Side-chain swaps in a nanobody against an AraC family regulator

The target is a bacterial AraC family transcriptional regulator, possibly a single domain of it.

Target sequence: MSAKLMLNERHSLSEISFVEIVVWRLPLPLSGSHHDFKYRLALIVNGRCVLRYDNEAGKGDHRHKGEEEIPYFFTTPQALLYDFWQNVDNWRP

Starting nanobody, numbered sequentially rather than by an antibody scheme: QVQLQESGGGLVQPGGSLRLSCAASGFLFIFFPMSWVRQAPEKGLEWVSTIIWDGSATYYKDSVKGRFTVSRDNAKNTLYLQMNSLKPEDAAQYYCARSYQLILTDVEDHITLRGQGTQVTVSS

Co-folded model of the target and the binder:
């Protein structure tokens, strides 16, 4: 079975911050998933991941704000990207 | 190769209409909001309009509401701007832009890609 890389981008936001965006489409959903995407979206500030959306760790769709882990209701990759960028734009130390 | 290429600019009289097109290639067009921005001589980039990835929501700068219509055809990877009732103050170089904001307050900081632009001139 072949996974297809849909997005793999890194965007510098400042001298100390960047985002990393990786999205795969899988031939079969991850176990327990209702969709066929695998993803990791992260905001890194001063070498620390301060925001993350992912479903790679066997915990289903979820997001992290600092150390807080929150279930995420995935609908589409487009909504995922939009939701991530809204959090990036609103992020404060 | 990631590219945006604008076309459809030209010279029109005040009150005239133009339709701009933007061909996208090299990235997953349907994953992104897309925007039109413009730059008049000796001015910075000014946000004009944004459409979300599936076309279900559109956003406009107040001064163009009711005159401009943004649309997209995801099957053709193409963004459009229908400009009606053009005014001299609409004259600018128009750029298609990939952005991750819906209403752009710091245009250059939030554009991840733009094309070379297409010129719109409104004779007075």

Every structure and outcome here is computed, and none has been measured.

Problem. Rate W53N/H110Y for predicted binding against the starting nanobody, the first incumbent: helps, hurts, or neutral?

Solution. It hurts. The binder's Trp53, in CDR2, lies against the target's helical residues Gln78, Ala79 and Tyr82, while His110 in CDR3 only grazes target Asp89. Small, polar asparagine probably cannot replace the broad indole ring, but the design has no reliable modelled placement, and the swaps cannot be judged separately.

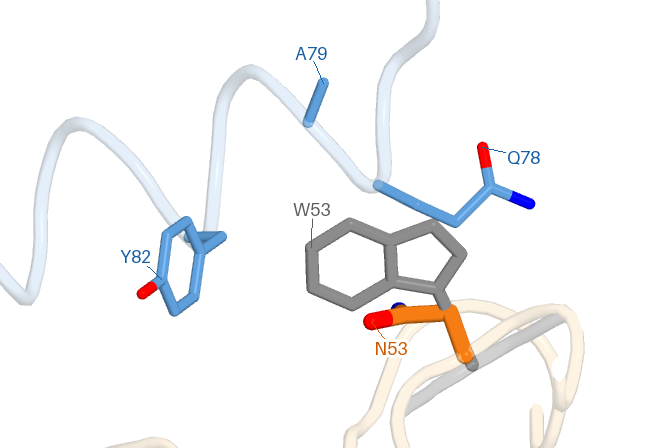
W53N overlaid on the incumbent's pose, with the old side chain gray, the new one orange, and target Gln78, Ala79 and Tyr82 blue. Only one of the repeated predictions is pictured each time, with dashes for its possible hydrogen bonds; the description keeps to bonds found in a majority of the models.

Problem. Does I30R/L102T represent an improvement in predicted binding?

Solution. No, a regression. In the incumbent, the backbone of CDR1's Ile30 hydrogen-bonds to target Gln78, and CDR3's Leu102 rests on target Tyr82. Threonine may cover that ring poorly, or arginine may be unwelcome at position 30. The new complex is too uncertain to tell.

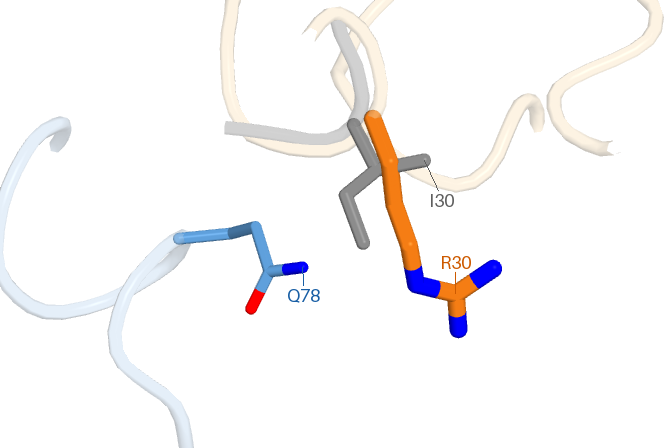
I30R overlaid on the incumbent's pose, beside target Gln78.

Problem. What is the net effect on modelled binding when the incumbent takes on I30H/R98Q?

Solution. A net loss. Arg98 in CDR3 forms a salt bridge with Glu9 on a target strand, which uncharged glutamine cannot reproduce. That is a plausible cause, although histidine beside target Gln78 may contribute, and no trustworthy pose emerges.

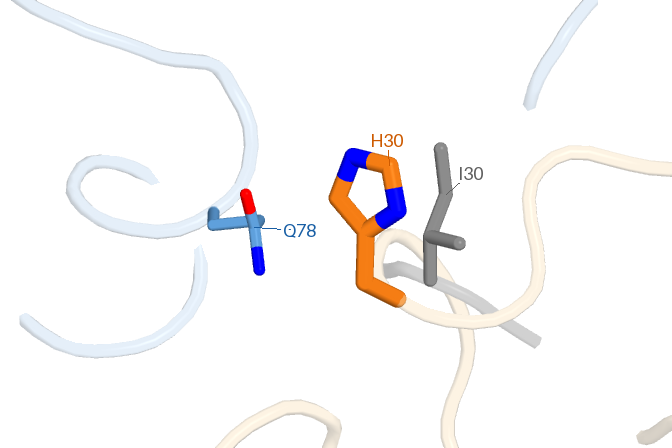
I30H beside target Gln78.

Problem. Is F32L predicted to strengthen or weaken binding?

Solution. It is predicted to weaken it. Phe32 in CDR1 sits against Leu7 on a target strand. The variant cannot be placed with confidence, but since leucine is also hydrophobic, the ring's size or flat shape seems to matter.

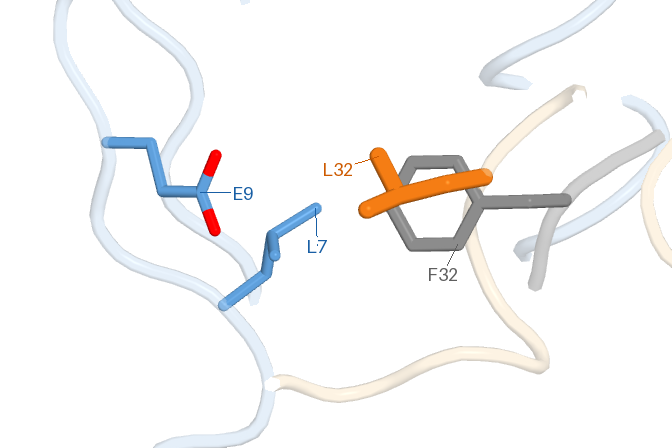
F32L near target Leu7 and Glu9.

Problem. Does F32M compromise predicted recognition of the target?

Solution. Yes, recognition is compromised, and the binding geometry is again unresolved. Flexible methionine apparently cannot stand in for the aromatic ring against target Leu7 either.

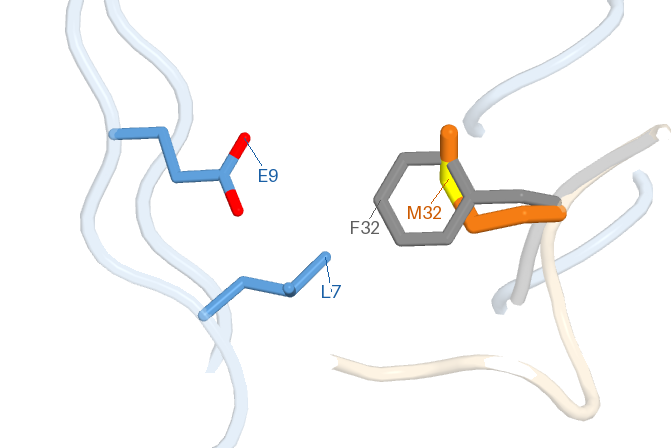
F32M overlaid on the incumbent's pose, near target Leu7 and Glu9.

Problem. Rate F31V for predicted binding: helps, hurts, or neutral?

Solution. It hurts. Phe31 in CDR1 nestles between the target's strand residues Met6 and Leu7 and its helical residues Pro77, Gln78 and Leu81. Valine would probably leave much of this largely nonpolar pocket empty, though there is no dependable structure to show it.

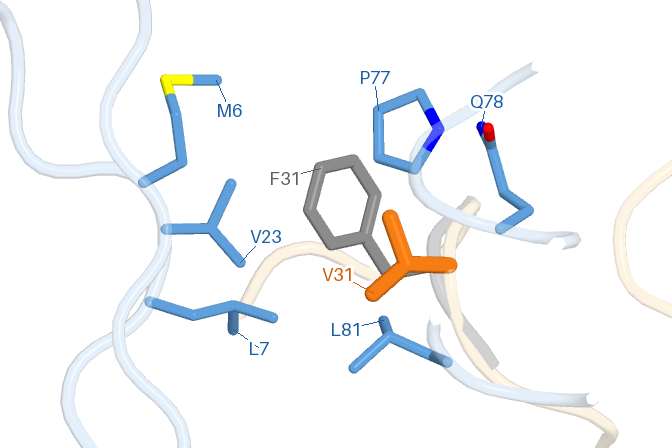
F31V overlaid on the incumbent's pose, among target Met6, Leu7, Val23, Pro77, Gln78 and Leu81.

Problem. Does Q101R represent an improvement in computed binding?

Solution. No, it is neither better nor worse. Gln101 in CDR3 hydrogen-bonds to Asp89 on the target's helix. Arginine instead lies against Asp89 and forms a salt bridge, while binder Phe31 loses touch with target Gln78. Trading one polar interaction for another appears to add little.

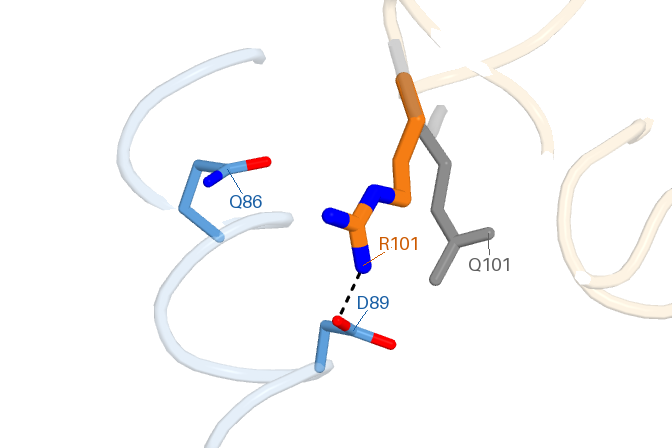
Q101R with target Gln86 and Asp89.

Problem. What is the net effect of R98H/L102W on predicted binding?

Solution. A net loss. Histidine is shorter than the binder's Arg98 and mostly uncharged, so it is unlikely to keep the bridge to target Glu9. Tryptophan may also crowd target Tyr82, where binder Leu102 fits. The model settles on no clear arrangement, and either swap could be responsible.

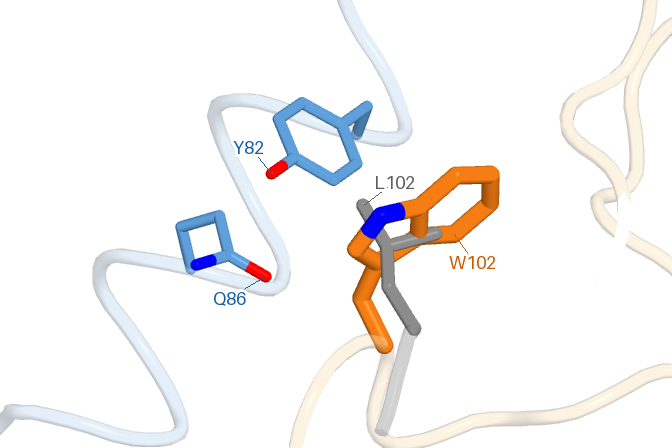
L102W overlaid on the incumbent's pose, near target Tyr82 and Gln86.

Problem. Is D109R predicted to strengthen or weaken binding?

Solution. It is predicted to strengthen it greatly. Asp109 in CDR3 has no consistent partner, whereas arginine forms a salt bridge with target Asp89 and a hydrogen bond to its backbone. The surrounding loop engages too: binder Tyr100 and Gln101 gain hydrogen bonds to target Asp89 and Gln86, respectively, and binder Thr112 meets target Trp85. Replacing a negative charge with a positive one near an acidic residue likely helps CDR3 settle against the helix. This design becomes the incumbent.

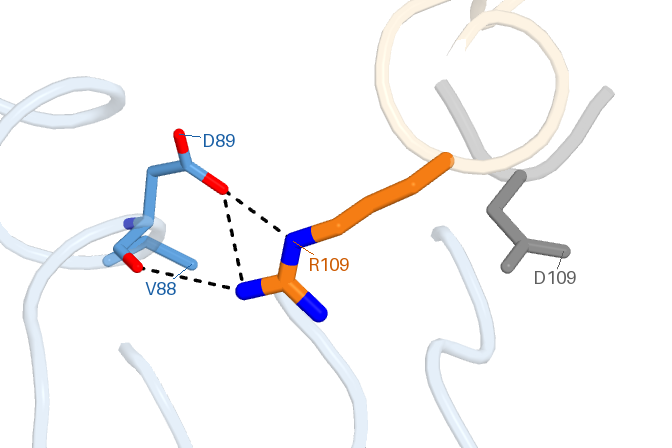
D109R with target Val88 and Asp89.

Problem. Does F31W compromise modelled recognition of the target?

Solution. No, recognition improves. Tryptophan keeps the contacts of the binder's Phe31 and also reaches target Val23 and Phe37, while binder Phe32 gains contact with target Leu81. Together with the valine result, this suggests a pocket that rewards fuller occupation. F31W joins D109R in the incumbent.

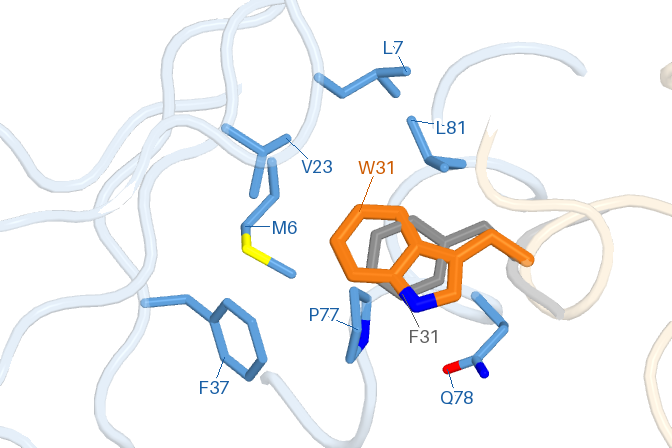
F31W among target Met6, Leu7, Val23, Phe37, Pro77, Gln78 and Leu81.

Problem. Rate R109Y for expected binding: helps, hurts, or neutral?

Solution. It hurts. Tyrosine leans on target Leu13 and gives up arginine's salt bridge and hydrogen bond with target Asp89. Binder Tyr100 also loses its hold on that aspartate, and binder Phe32 parts from target Leu81. The new nonpolar contact seemingly cannot repay these losses.

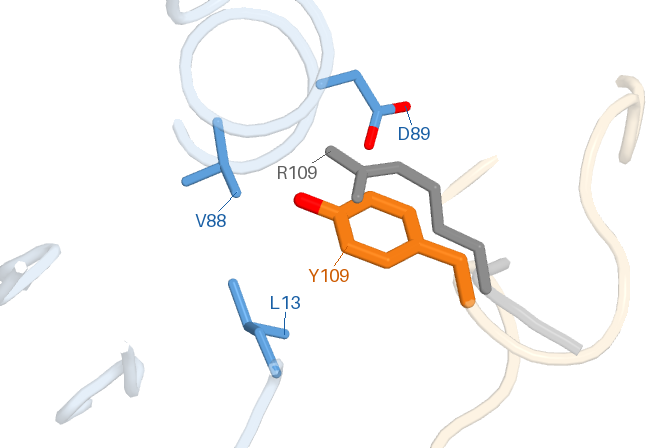
R109Y with target Leu13, Val88 and Asp89.

Problem. Does I30D/Y100R represent an improvement in predicted binding?

Solution. Yes, an improvement. Binder Asp30 keeps the hydrogen bond to target Gln78, as a backbone interaction allows. In CDR3, Arg100 stays against target Trp85 and exchanges tyrosine's contacts with target Gln86 and Asp89 for a salt bridge to Asp89. Nearby, binder Trp53 gains packing against target Ala79 and binder Arg109 against Asp89, while binder His110 loses a hydrogen bond to Asp89 and binder Thr112 leaves Trp85. The added charge pairing looks favorable, but neither swap can be credited alone. Both pass into the incumbent.

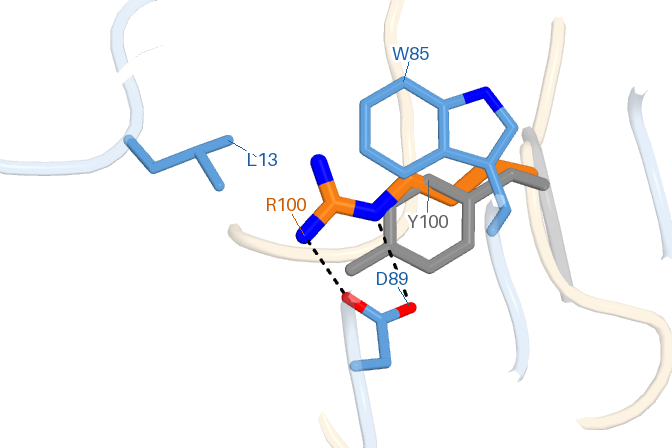
Y100R with target Leu13, Trp85 and Asp89.

Problem. What is the net effect on computed binding when the incumbent is altered by R109H?

Solution. Essentially none, so arginine stays. Histidine makes no lasting target contact, giving up the packing and salt bridge with target Asp89. Binder Arg100, absent when tyrosine was tried here, may now supply enough positive charge. Part of the benefit of D109R may also come simply from removing aspartate.

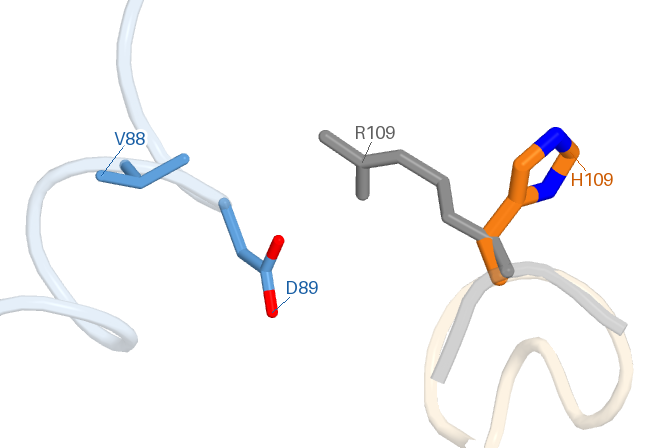
R109H near target Val88 and Asp89.

Problem. Is H110Y predicted to strengthen or weaken binding?

Solution. Neither; predicted binding stays about the same, and the swap is not kept. Tyrosine rests against target Asp89, which binder His110 only brushes, but a ring beside a carboxylate probably offers little. This points toward W53N as the trouble in W53N/H110Y, although the incumbent has since changed.

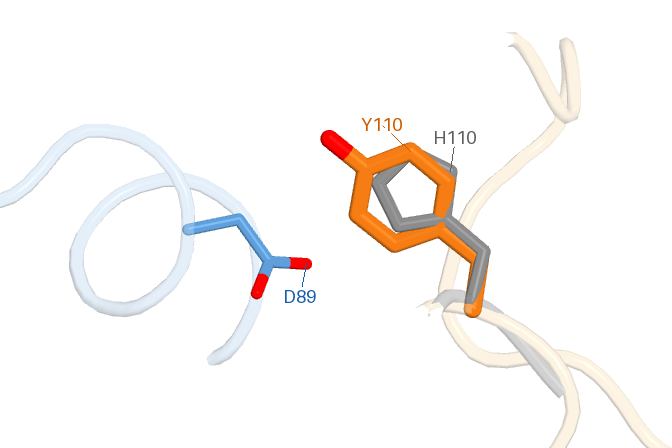
H110Y beside target Asp89.

Problem. Does R100N compromise predicted recognition of the target?

Solution. No, recognition is about the same, and the incumbent stands. Asparagine still touches target Trp85 but lacks the bridge to target Asp89. Its neighbors adjust: binder Gln101 trades its hydrogen bond to Asp89 for packing there and a bond to the Trp85 backbone, and binder His110 gains a hydrogen bond to Asp89. Binder Arg109 loses packing but keeps its salt bridge, so one arginine facing this acid may suffice.

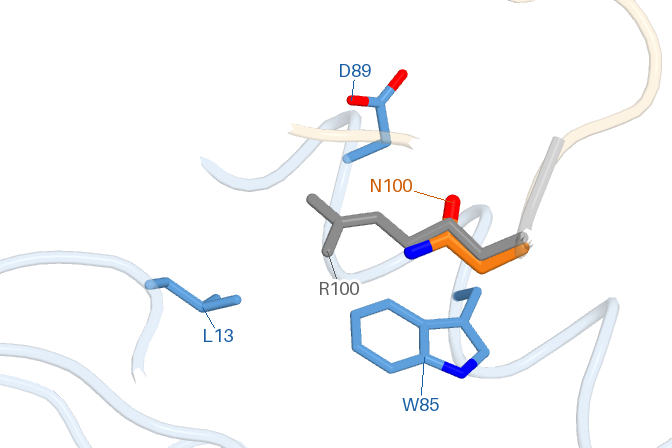
R100N with target Leu13, Trp85 and Asp89.

Problem. Rate W53P/R98H for modelled binding: helps, hurts, or neutral?

Solution. It hurts badly. Proline keeps contact with target Gln78 but misses Ala79 and Tyr82, and histidine drops the bridge to target Glu9. Binder Thr112 also leaves target His11, and binder Arg109 comes close to the like-charged target Arg92, although binder Leu28 gains contact with target Leu7. Losing anchors on both helix and strand may explain the size of the fall, but each swap's share is unknown.

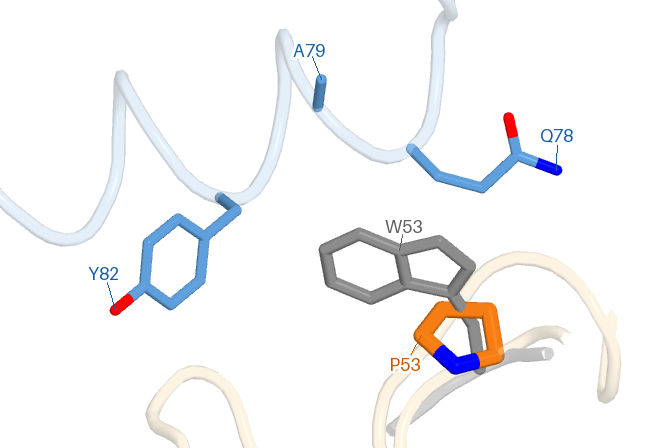
W53P with target Gln78, Ala79 and Tyr82.

Problem. Does L28V/L102I represent an improvement in expected binding?

Solution. No, it is about level, and neither swap is kept. Val28 in CDR1 still meets target Met6, and Ile102 in CDR3 still meets target Tyr82, though binder Trp53 slips off target Ala79. Both sites appear to tolerate a similar branched, nonpolar side chain.

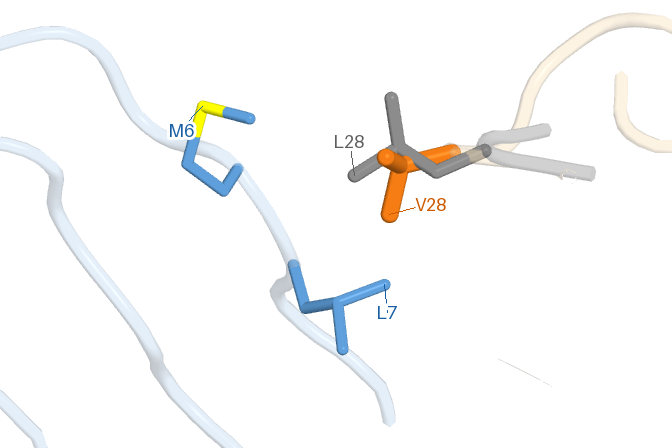
L28V near target Met6 and Leu7.

Problem. What is the net effect of W53Q/R109K on predicted binding?

Solution. A large net loss. Glutamine touches target Gln78 without covering Ala79 or Tyr82. Lysine lies against target Asp89 with no salt bridge, and binder Asp30 loses its backbone bond to Gln78. Since histidine is tolerated at position 109, removing tryptophan is the likelier cause, though this design does not isolate it.

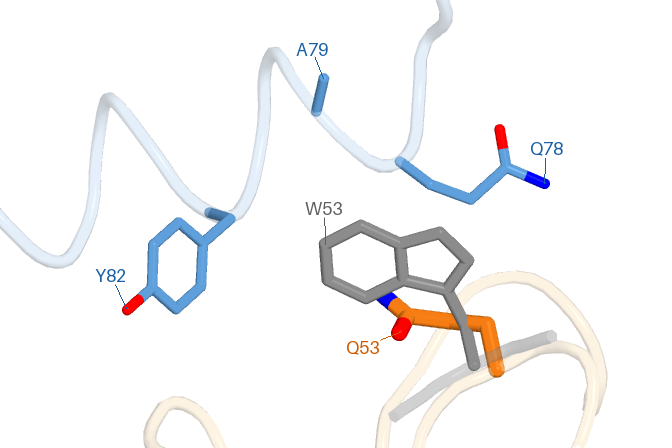
W53Q with target Gln78, Ala79 and Tyr82.

Problem. Is F32L, made on the present incumbent, predicted to strengthen or weaken binding?

Solution. It is predicted to weaken it sharply. Binder Phe32 spans target Leu7 and Leu81, whereas leucine loses the former and only skims the latter. Binder Leu28 picks up contact with Leu7, and binder Thr112 comes away from target His11. As in the starting nanobody, the ring seems to provide reach and shape that leucine lacks.

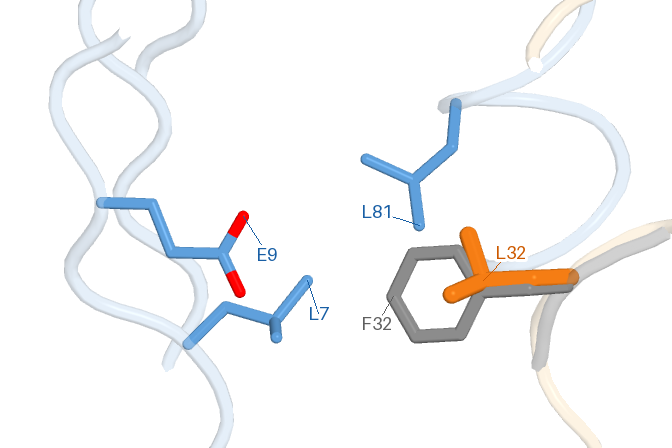
F32L with target Leu7, Glu9 and Leu81.

The best design overall carries I30D/F31W/Y100R/D109R. Its interface is modelled with confidence, and it is predicted to bind far better than the start.

Final sequence: QVQLQESGGGLVQPGGSLRLSCAASGFLFDWFPMSWVRQAPEKGLEWVSTIIWDGSATYYKDSVKGRFTVSRDNAKNTLYLQMNSLKPEDAAQYYCARSRQLILTDVERHITLRGQGTQVTVSS

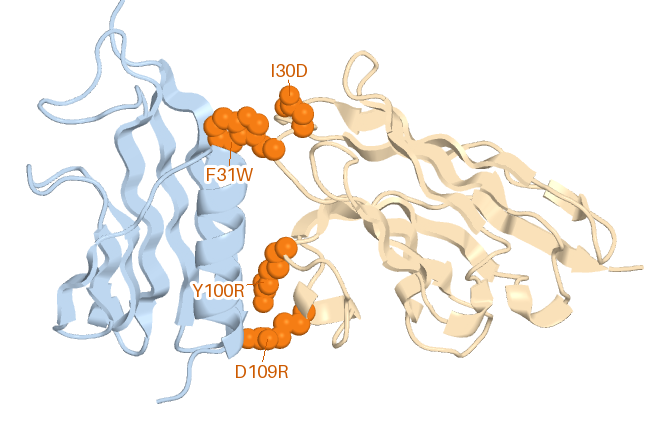
The whole final complex, with the target pale blue, the binder pale orange and the side chains that differ from the start as orange spheres.

The predictions favor a binder built around large aromatic side chains: Trp31 in the pocket between the target's strands and helix, Phe32 across target Leu7 and Leu81, and probably Trp53 over target Gln78, Ala79 and Tyr82. They also favor keeping binder Arg98 opposite target Glu9, although positions 53 and 98 are changed only in paired swaps. Branched nonpolar residues serve at binder positions 28 and 102, and position 30, which bonds through its backbone, accepts aspartate.

Near target Asp89, the predictions favor positive charge from arginine at binder position 100 or 109, supported by hydrogen bonds from binder Gln101. With both arginines present, either R100N or R109H is tolerated. The choices to avoid are a small residue at binder position 31, leucine or methionine at 32, aspartate or tyrosine at 109, and designs that give up Trp53 or Arg98.